Biochemist: How does a small protein cover a tryptophan and a proline while also satisfying the charged and polar groups around them? That is the problem at this site on a redoxin domain-containing protein from a Gammaproteobacteria bacterium.

The target sequence is: MKKIIILLLLLSFNASALNIKDIKFLNSEGKEVDISQIDSEIIFEWSNLECPYVKRHYGSNNMQTTQKFAKSKNVIWITVISSAEGKQGYIQPNDAVNTFASFGSFPDHILVDKNGDLGKKFNAKTTPHIFIADKNKDIVYQGAIDDAGGTRFWTTDLNQSTNFVKKVVNDIKSNKPLSVSKTRPYGCSVKYG

The starting 63-residue minibinder is: QDKLESYAELLLDARADGFSAEQFLAFLKKNKLYGDFASFFKSDEEFEQYVRDAMAEYRRRHQ

The two are predicted to dock like this:
Amino acid sequence: MKKIIILLLLLSFNASALNIKDIKFLNSEGKEVDISQIDSEIIFEWSNLECPYVKRHYGSNNMQTTQKFAKSKNVIWITVISSAEGKQGYIQPNDAVNTFASFGSFPDHILVDKNGDLGKKFNAKTTPHIFIADKNKDIVYQGAIDDAGGTRFWTTDLNQSTNFVKKVVNDIKSNKPLSVSKTRPYGCSVKYG
Amino acid sequence: QDKLESYAELLLDARADGFSAEQFLAFLKKNKLYGDFASFFKSDEEFEQYVRDAMAEYRRRHQ
Repeated sequence: MKKIIILLLLLSFNASALNIKDIKFLNSEGKEVDISQIDSEIIFEWSNLECPYVKRHYGSNNMQTTQKFAKSKNVIWITVISSAEGKQGYIQPNDAVNTFASFGSFPDHILVDKNGDLGKKFNAKTTPHIFIADKNKDIVYQGAIDDAGGTRFWTTDLNQSTNFVKKVVNDIKSNKPLSVSKTRPYGCSVKYG
Repeated sequence: QDKLESYAELLLDARADGFSAEQFLAFLKKNKLYGDFASFFKSDEEFEQYVRDAMAEYRRRHQ
């Protein structure tokens, strides 16, 4: 009885896609970014560079390879830090570009979401957590970067895992139905205030 | 505090997935995470004992 009710409630929560066209923010360099003015798909990466899951994705180059793929498809990459000030992973805006560059990251924008408002709007749960918006600004994918969660995380070469970002972007760019729209993210808890 | 918490999350996930202390420590070394986690302890010996103790406690409670 309880499990059926919980399942139906979860399905109801996921019945309609989040649309983000009205979102505007200042990136870490103080530049205004208006989501409605971006003429491409958008990948959002929730991140915390002190998180060992994030460190492994960068240390293995799995994250950078995925960013390179997105760039080759003219997809915009936005890295979001929702760690509150004083919590793990918090970065002052002026330091964000250089710190992520030191990990080999090359996002188009970094957003320091220090109040957590954007993270809560997306329901970002972990670092990493990936969201993909189509050109209509509907979130069409949310979840992990790859299928290496669970027991496979410890033994799999991450670069040989199934990459969900590549699958979704390829489906969109080929005008195919999405083969995947939601997966369970894995990583550290987002360090909200 | 929060910094240790994220590494503790990683350890707990490995423990739930059935990794031994030796397997987890090898994973940390292979992926260049060992130094970061070990830095919260007075010595590598104390860190590795902490990992062994955490893994042993889980197996006793779940066997």

Structural biologist: Every structure and outcome here is computed, and none has been confirmed by experiment. Binder helix 1 runs from target Q88 past P52 and Y53 to W154, while helices 2 and 3 meet target R56 and K55, respectively.

Biochemist: With that binder as the baseline, what does K3L+A14L+F19N do?

Structural biologist: The calculation strongly disfavors it and finds no reliable placement. In the baseline, K3 lies against target Q88, while A14 and F19 touch target W154. Enlarging one neighbor of that indole and making another polar may spoil its pocket.

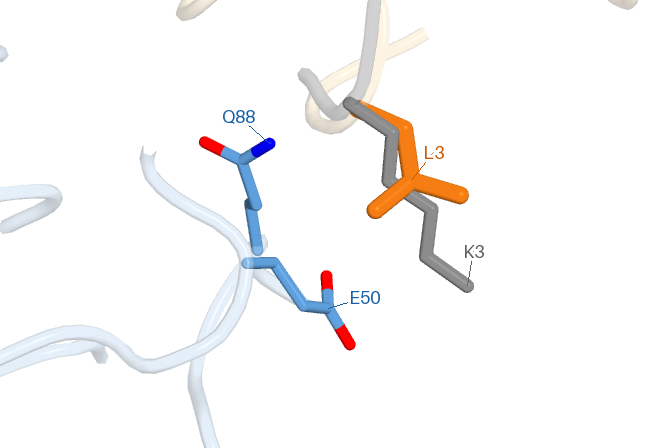
K3L near target E50 and Q88, with the old side chain gray, the new one orange and target residues blue. Each close-up shows one of several predicted models, with close polar atoms joined by dashes; only those that persist from model to model count as bonds in the text.

Biochemist: What about S6W+D13V+D17Y?

Structural biologist: It is heavily disfavored, and its position is uncertain. S6 normally hydrogen-bonds to target Q88 and K191, D13 to target Y53, and D17 to target W154. Bulkier or greasier replacements probably cannot reproduce those bonds.

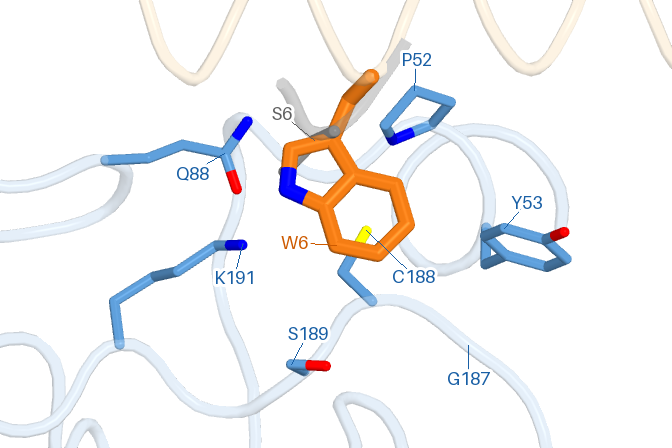
S6W beside target Q88, C188 and K191.

Biochemist: And A14R+N31T+D36A?

Structural biologist: Strongly disfavored too, without a dependable pose. Alanine cannot keep D36's salt bridge to target K55, and threonine may miss N31's hydrogen bond to target R56. Arginine also brings a long cation toward an already basic patch.

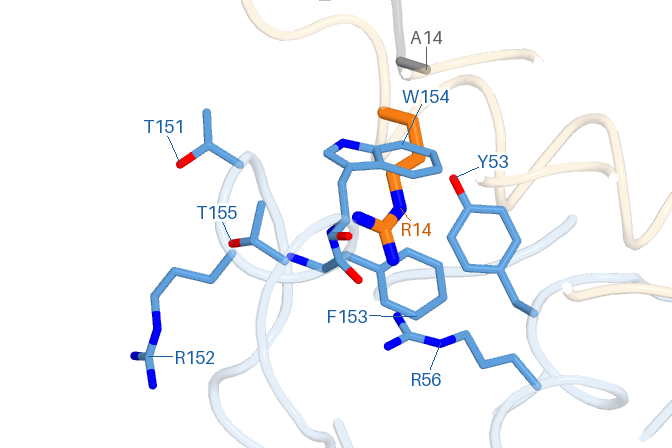
A14R laid onto the baseline pose, near target R56, F153 and W154.

Biochemist: How does K3Y+A14M+F19I fare?

Structural biologist: It is disfavored by a wide margin. Y3 rests against target E50 and Q88 but lacks K3's backbone hydrogen bond to the latter. M14 and I19 still touch target W154, while binder D17 loses its packing there and gains contacts with target G150 and T151. Perhaps the indole fits less well.

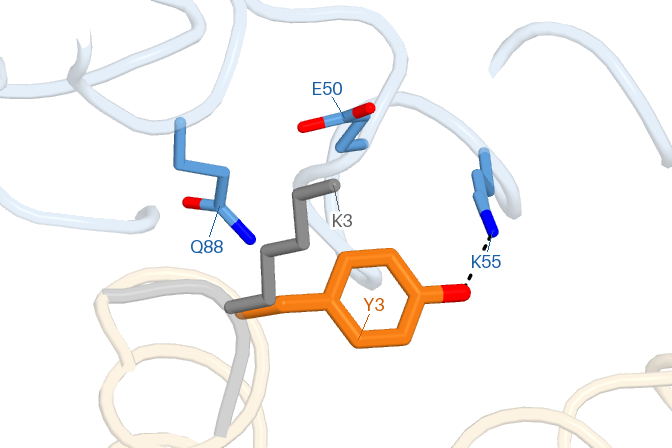
K3Y with target E50, K55 and Q88.

Biochemist: What happens with S6G+Y7W?

Structural biologist: The calculation favors it, and it becomes the baseline. Glycine gives up serine's hydrogen bonds to target Q88 and K191. W7 trades tyrosine's hydrogen bond to target K55 for one to the target E50 backbone, and lies against target P52 and K55. The broader ring may cover them better, though neither substitution is tested alone.

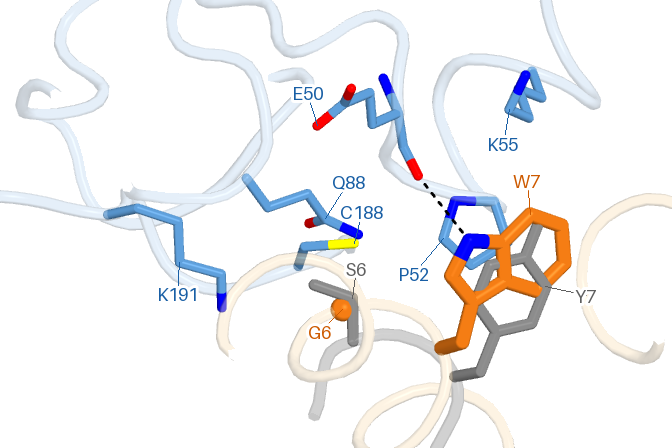
S6G+Y7W among target E50, P52, K55, Q88 and K191.

Biochemist: From there, what of E5W+D13Y+A14L?

Structural biologist: That design is sharply disfavored and cannot be placed reliably. It removes E5's salt bridge to target K191 and the D13 carboxylate that bonds to target Y53. Leucine may also crowd target W154.

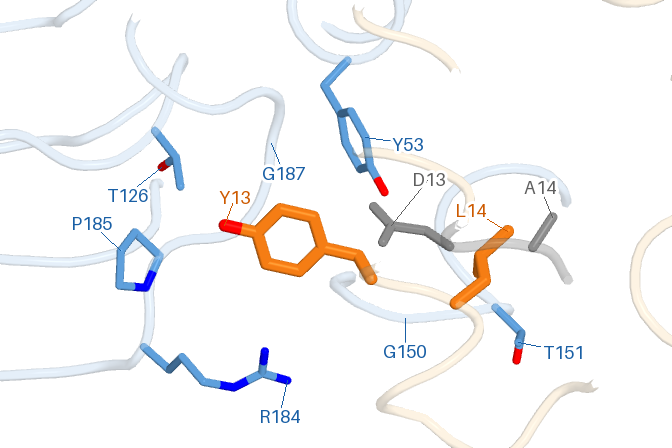
D13Y+A14L near target Y53, G150 and T151.

Biochemist: And D2Y+K3Y+L10Q?

Structural biologist: Heavily disfavored, with no trustworthy arrangement. D2 only grazes the target, but K3 forms a salt bridge with target E50, and L10 nestles among target P52, Y53 and W154. Burying a polar amide there is probably costly.

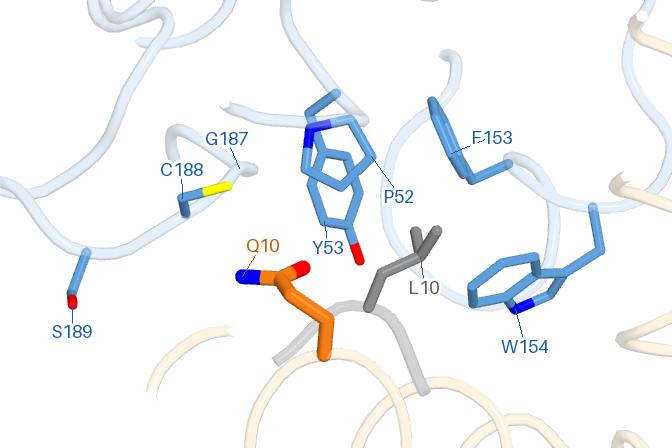
L10Q laid onto the baseline pose, among target P52, Y53 and W154.

Biochemist: What does D2E+F27R give?

Structural biologist: A strongly disfavored design. Position 2 stays peripheral. F27 contacts target R56, F153 and W154, whereas arginine keeps only the last, and binder D13, A14 and D17 each lose an interaction with that indole. The phenyl ring seems to support the whole pocket.

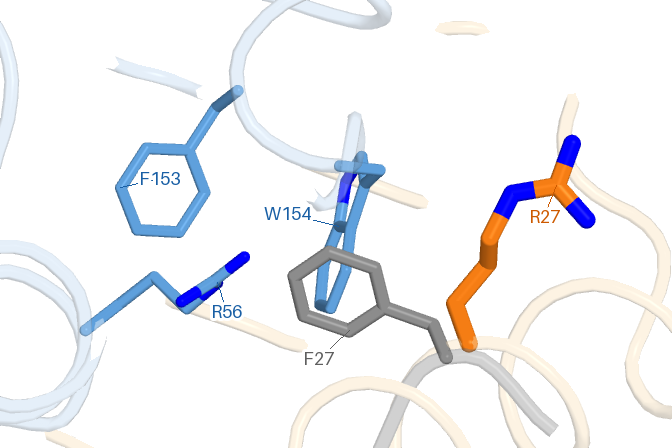
F27R facing target R56, F153 and W154.

Biochemist: How about G6N+L10I+D17F?

Structural biologist: The calculation disfavors it greatly, although N6 adds hydrogen bonds to target E50, Q88 and K191, and I10 keeps leucine's partners. F17 cannot hydrogen-bond to target W154, and binder K3 and W7 lose their salt bridge and hydrogen bond to target E50. The new contacts apparently fail to compensate.

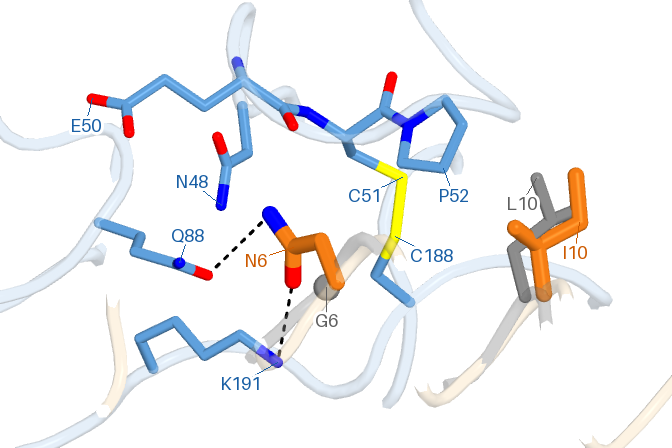
G6N+L10I near target E50, P52, Q88 and K191.

Biochemist: And E9W+F27V?

Structural biologist: Strongly disfavored, with the geometry unresolved. Tryptophan removes the carboxylate that hydrogen-bonds to target S189 and pairs with target K191. Valine is probably too short to replace F27 against target F153 and W154.

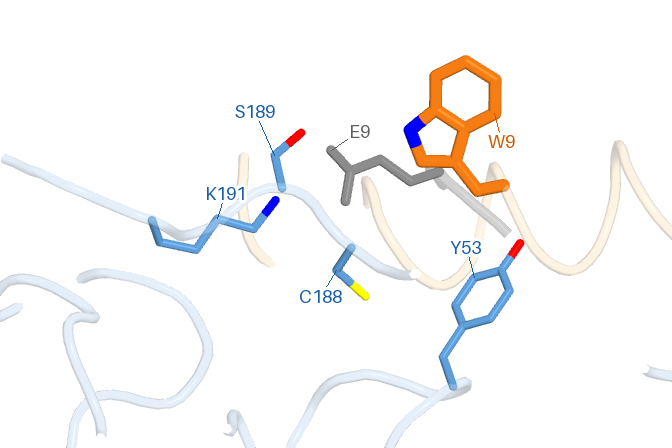
E9W beside target Y53, S189 and K191.

Biochemist: What follows from A14E+D36Y?

Structural biologist: This pair is heavily disfavored and yields no credible pose. Glutamate would put charge where a methyl group meets target W154, while tyrosine forfeits the salt bridge to target K55. Either could be responsible.

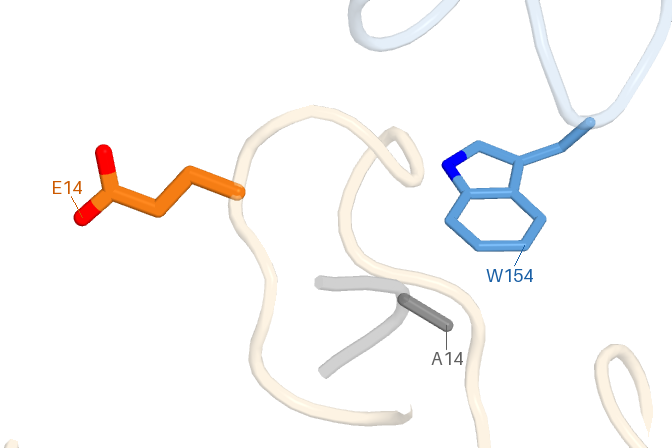
A14E laid onto the baseline pose, next to target W154.

Biochemist: What about G6S+A14P?

Structural biologist: It is sharply disfavored, with no settled placement. Serine is accommodated at position 6 in the starting design, so suspicion falls on proline, which lacks a backbone NH and could distort helix 1 beside target W154.

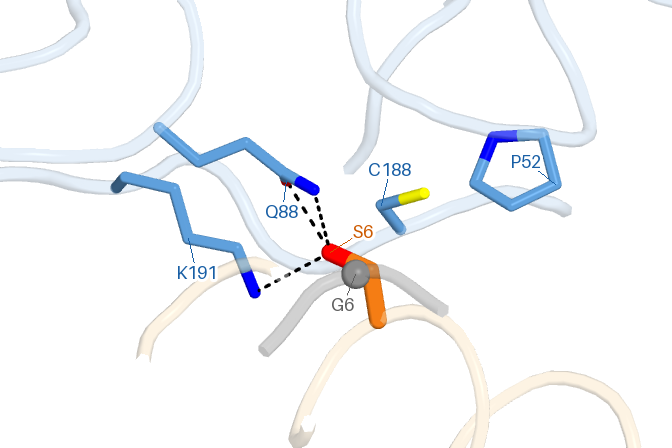
G6S near target P52, Q88, C188 and K191.

Biochemist: How does E9I+A14Q+D17L compare?

Structural biologist: The calculation strongly disfavors it and leaves its position in doubt. Aliphatic side chains cannot make E9's polar bonds to target S189 and K191, or D17's to target W154. Glutamine also needs more room than A14.

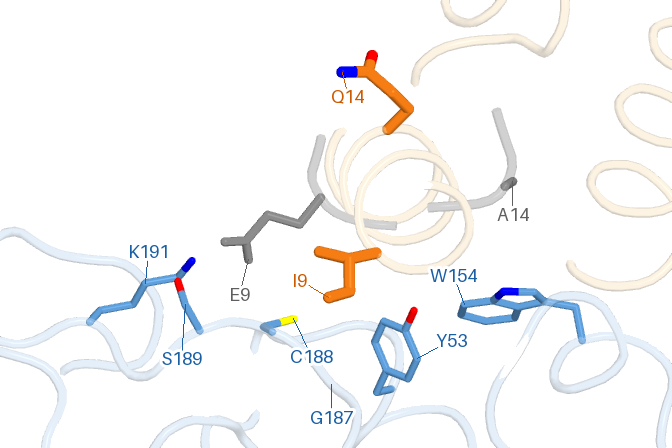
E9I+A14Q with target W154, S189 and K191.

Biochemist: And A14I+D17F+N31Q?

Structural biologist: Again greatly disfavored, with no clear pose. I14 and F17 would add bulk around target W154 while removing a hydrogen bond to it. The longer amide at 31 may also be misaligned with target R56.

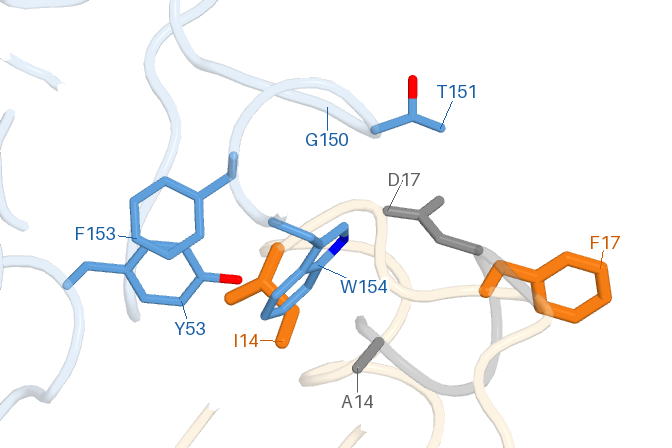
D17F+A14I laid onto the baseline pose, near target T151, F153 and W154.

Biochemist: What does E5Q+A14F+L33D do?

Structural biologist: It is disfavored by a large margin, and its contacts are uncertain. Q5 lacks the charge that pairs with target K191, and F14 may collide with target W154. Aspartate could in principle pair with target K55, but sacrifices leucine's nonpolar contact with it.

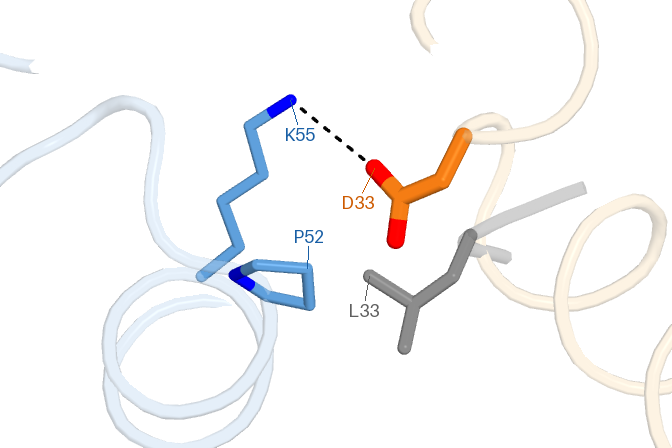
L33D beside target P52 and K55.

Biochemist: And D2G+E9A+L10I?

Structural biologist: Heavily disfavored, without a reliable complex. Alanine cannot keep E9's bonds to target S189 and K191, and glycine may loosen the start of the helix. Isoleucine retains L10's contacts in an earlier design, but that one is also disfavored, so it cannot be assumed harmless.

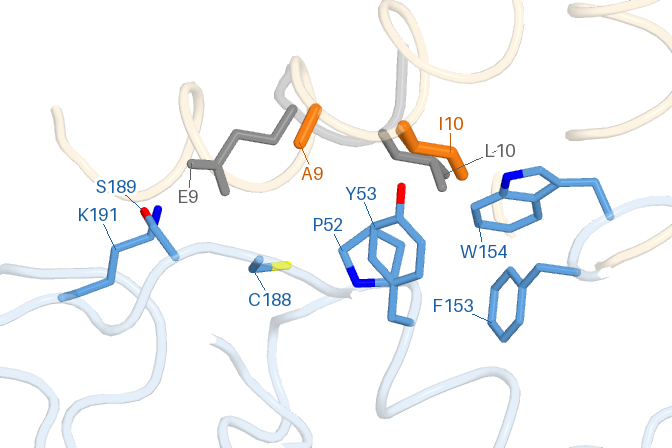
L10I+E9A near target P52, Y53, S189 and K191.

Biochemist: What happens with L4M+F19L+R59D?

Structural biologist: This design is favored and becomes the baseline. L19 keeps phenylalanine's contact with target W154, and binder F24 now reaches that ring too, possibly because the smaller loop residue leaves room. Positions 4 and 59 have no consistent target contact before or after, though indirect contributions cannot be excluded.

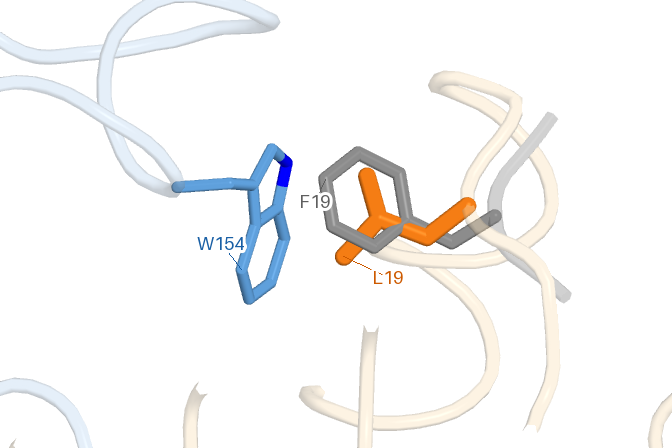
F19L against target W154.

Biochemist: How about D2P+E5S+W7Y?

Structural biologist: The calculation is about indifferent, so the baseline stays. Position 2 remains marginal, and S5 replaces a salt bridge to target K191 with a hydrogen bond. Y7 exchanges the bond to target E50 for one to target K55, and binder L33 regains contact with target P52. These trades may roughly cancel.

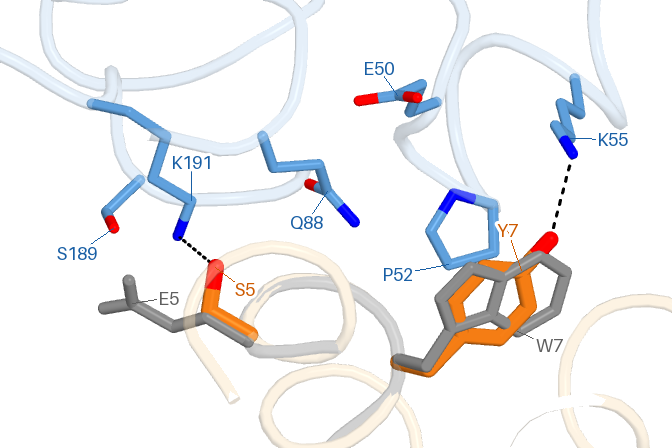
W7Y+E5S with target E50, P52, K55 and K191.

Biochemist: Which design is best overall?

Structural biologist: The one carrying S6G+Y7W and L4M+F19L+R59D, which is strongly favored over the start and has a confidently predicted interface.

Its sequence is: QDKMEGWAELLLDARADGLSAEQFLAFLKKNKLYGDFASFFKSDEEFEQYVRDAMAEYDRRHQ

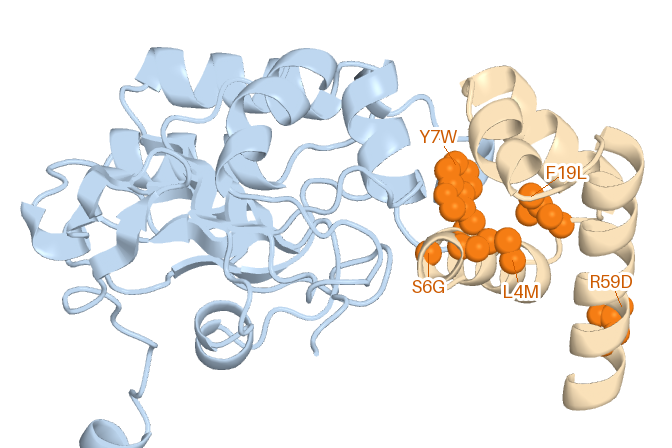
The whole final complex, with the target pale blue, the binder pale orange and side chains that differ from the start as orange spheres.

Biochemist: So what does this target want from a binder?

Structural biologist: The predictions favor a close-fitting nonpolar pocket for target W154, built from binder L10, a small A14, L19, F24 and an aromatic F27. At its rim, D17 hydrogen-bonds to the indole and D13 to target Y53. An aromatic residue at binder position 7 covers target P52, with glycine at 6 in the best design.

Around these, they favor complementary polar groups: E9 for target S189 and K191, D36 for target K55, N31 for target R56, and K3 for target E50.

They disfavor designs that replace A14 with anything larger, put polar residues at 10 or 27, or strip the carboxylates from 9, 13, 17 or 36. Because the substitutions always come in groups, each preference for a single position remains an inference.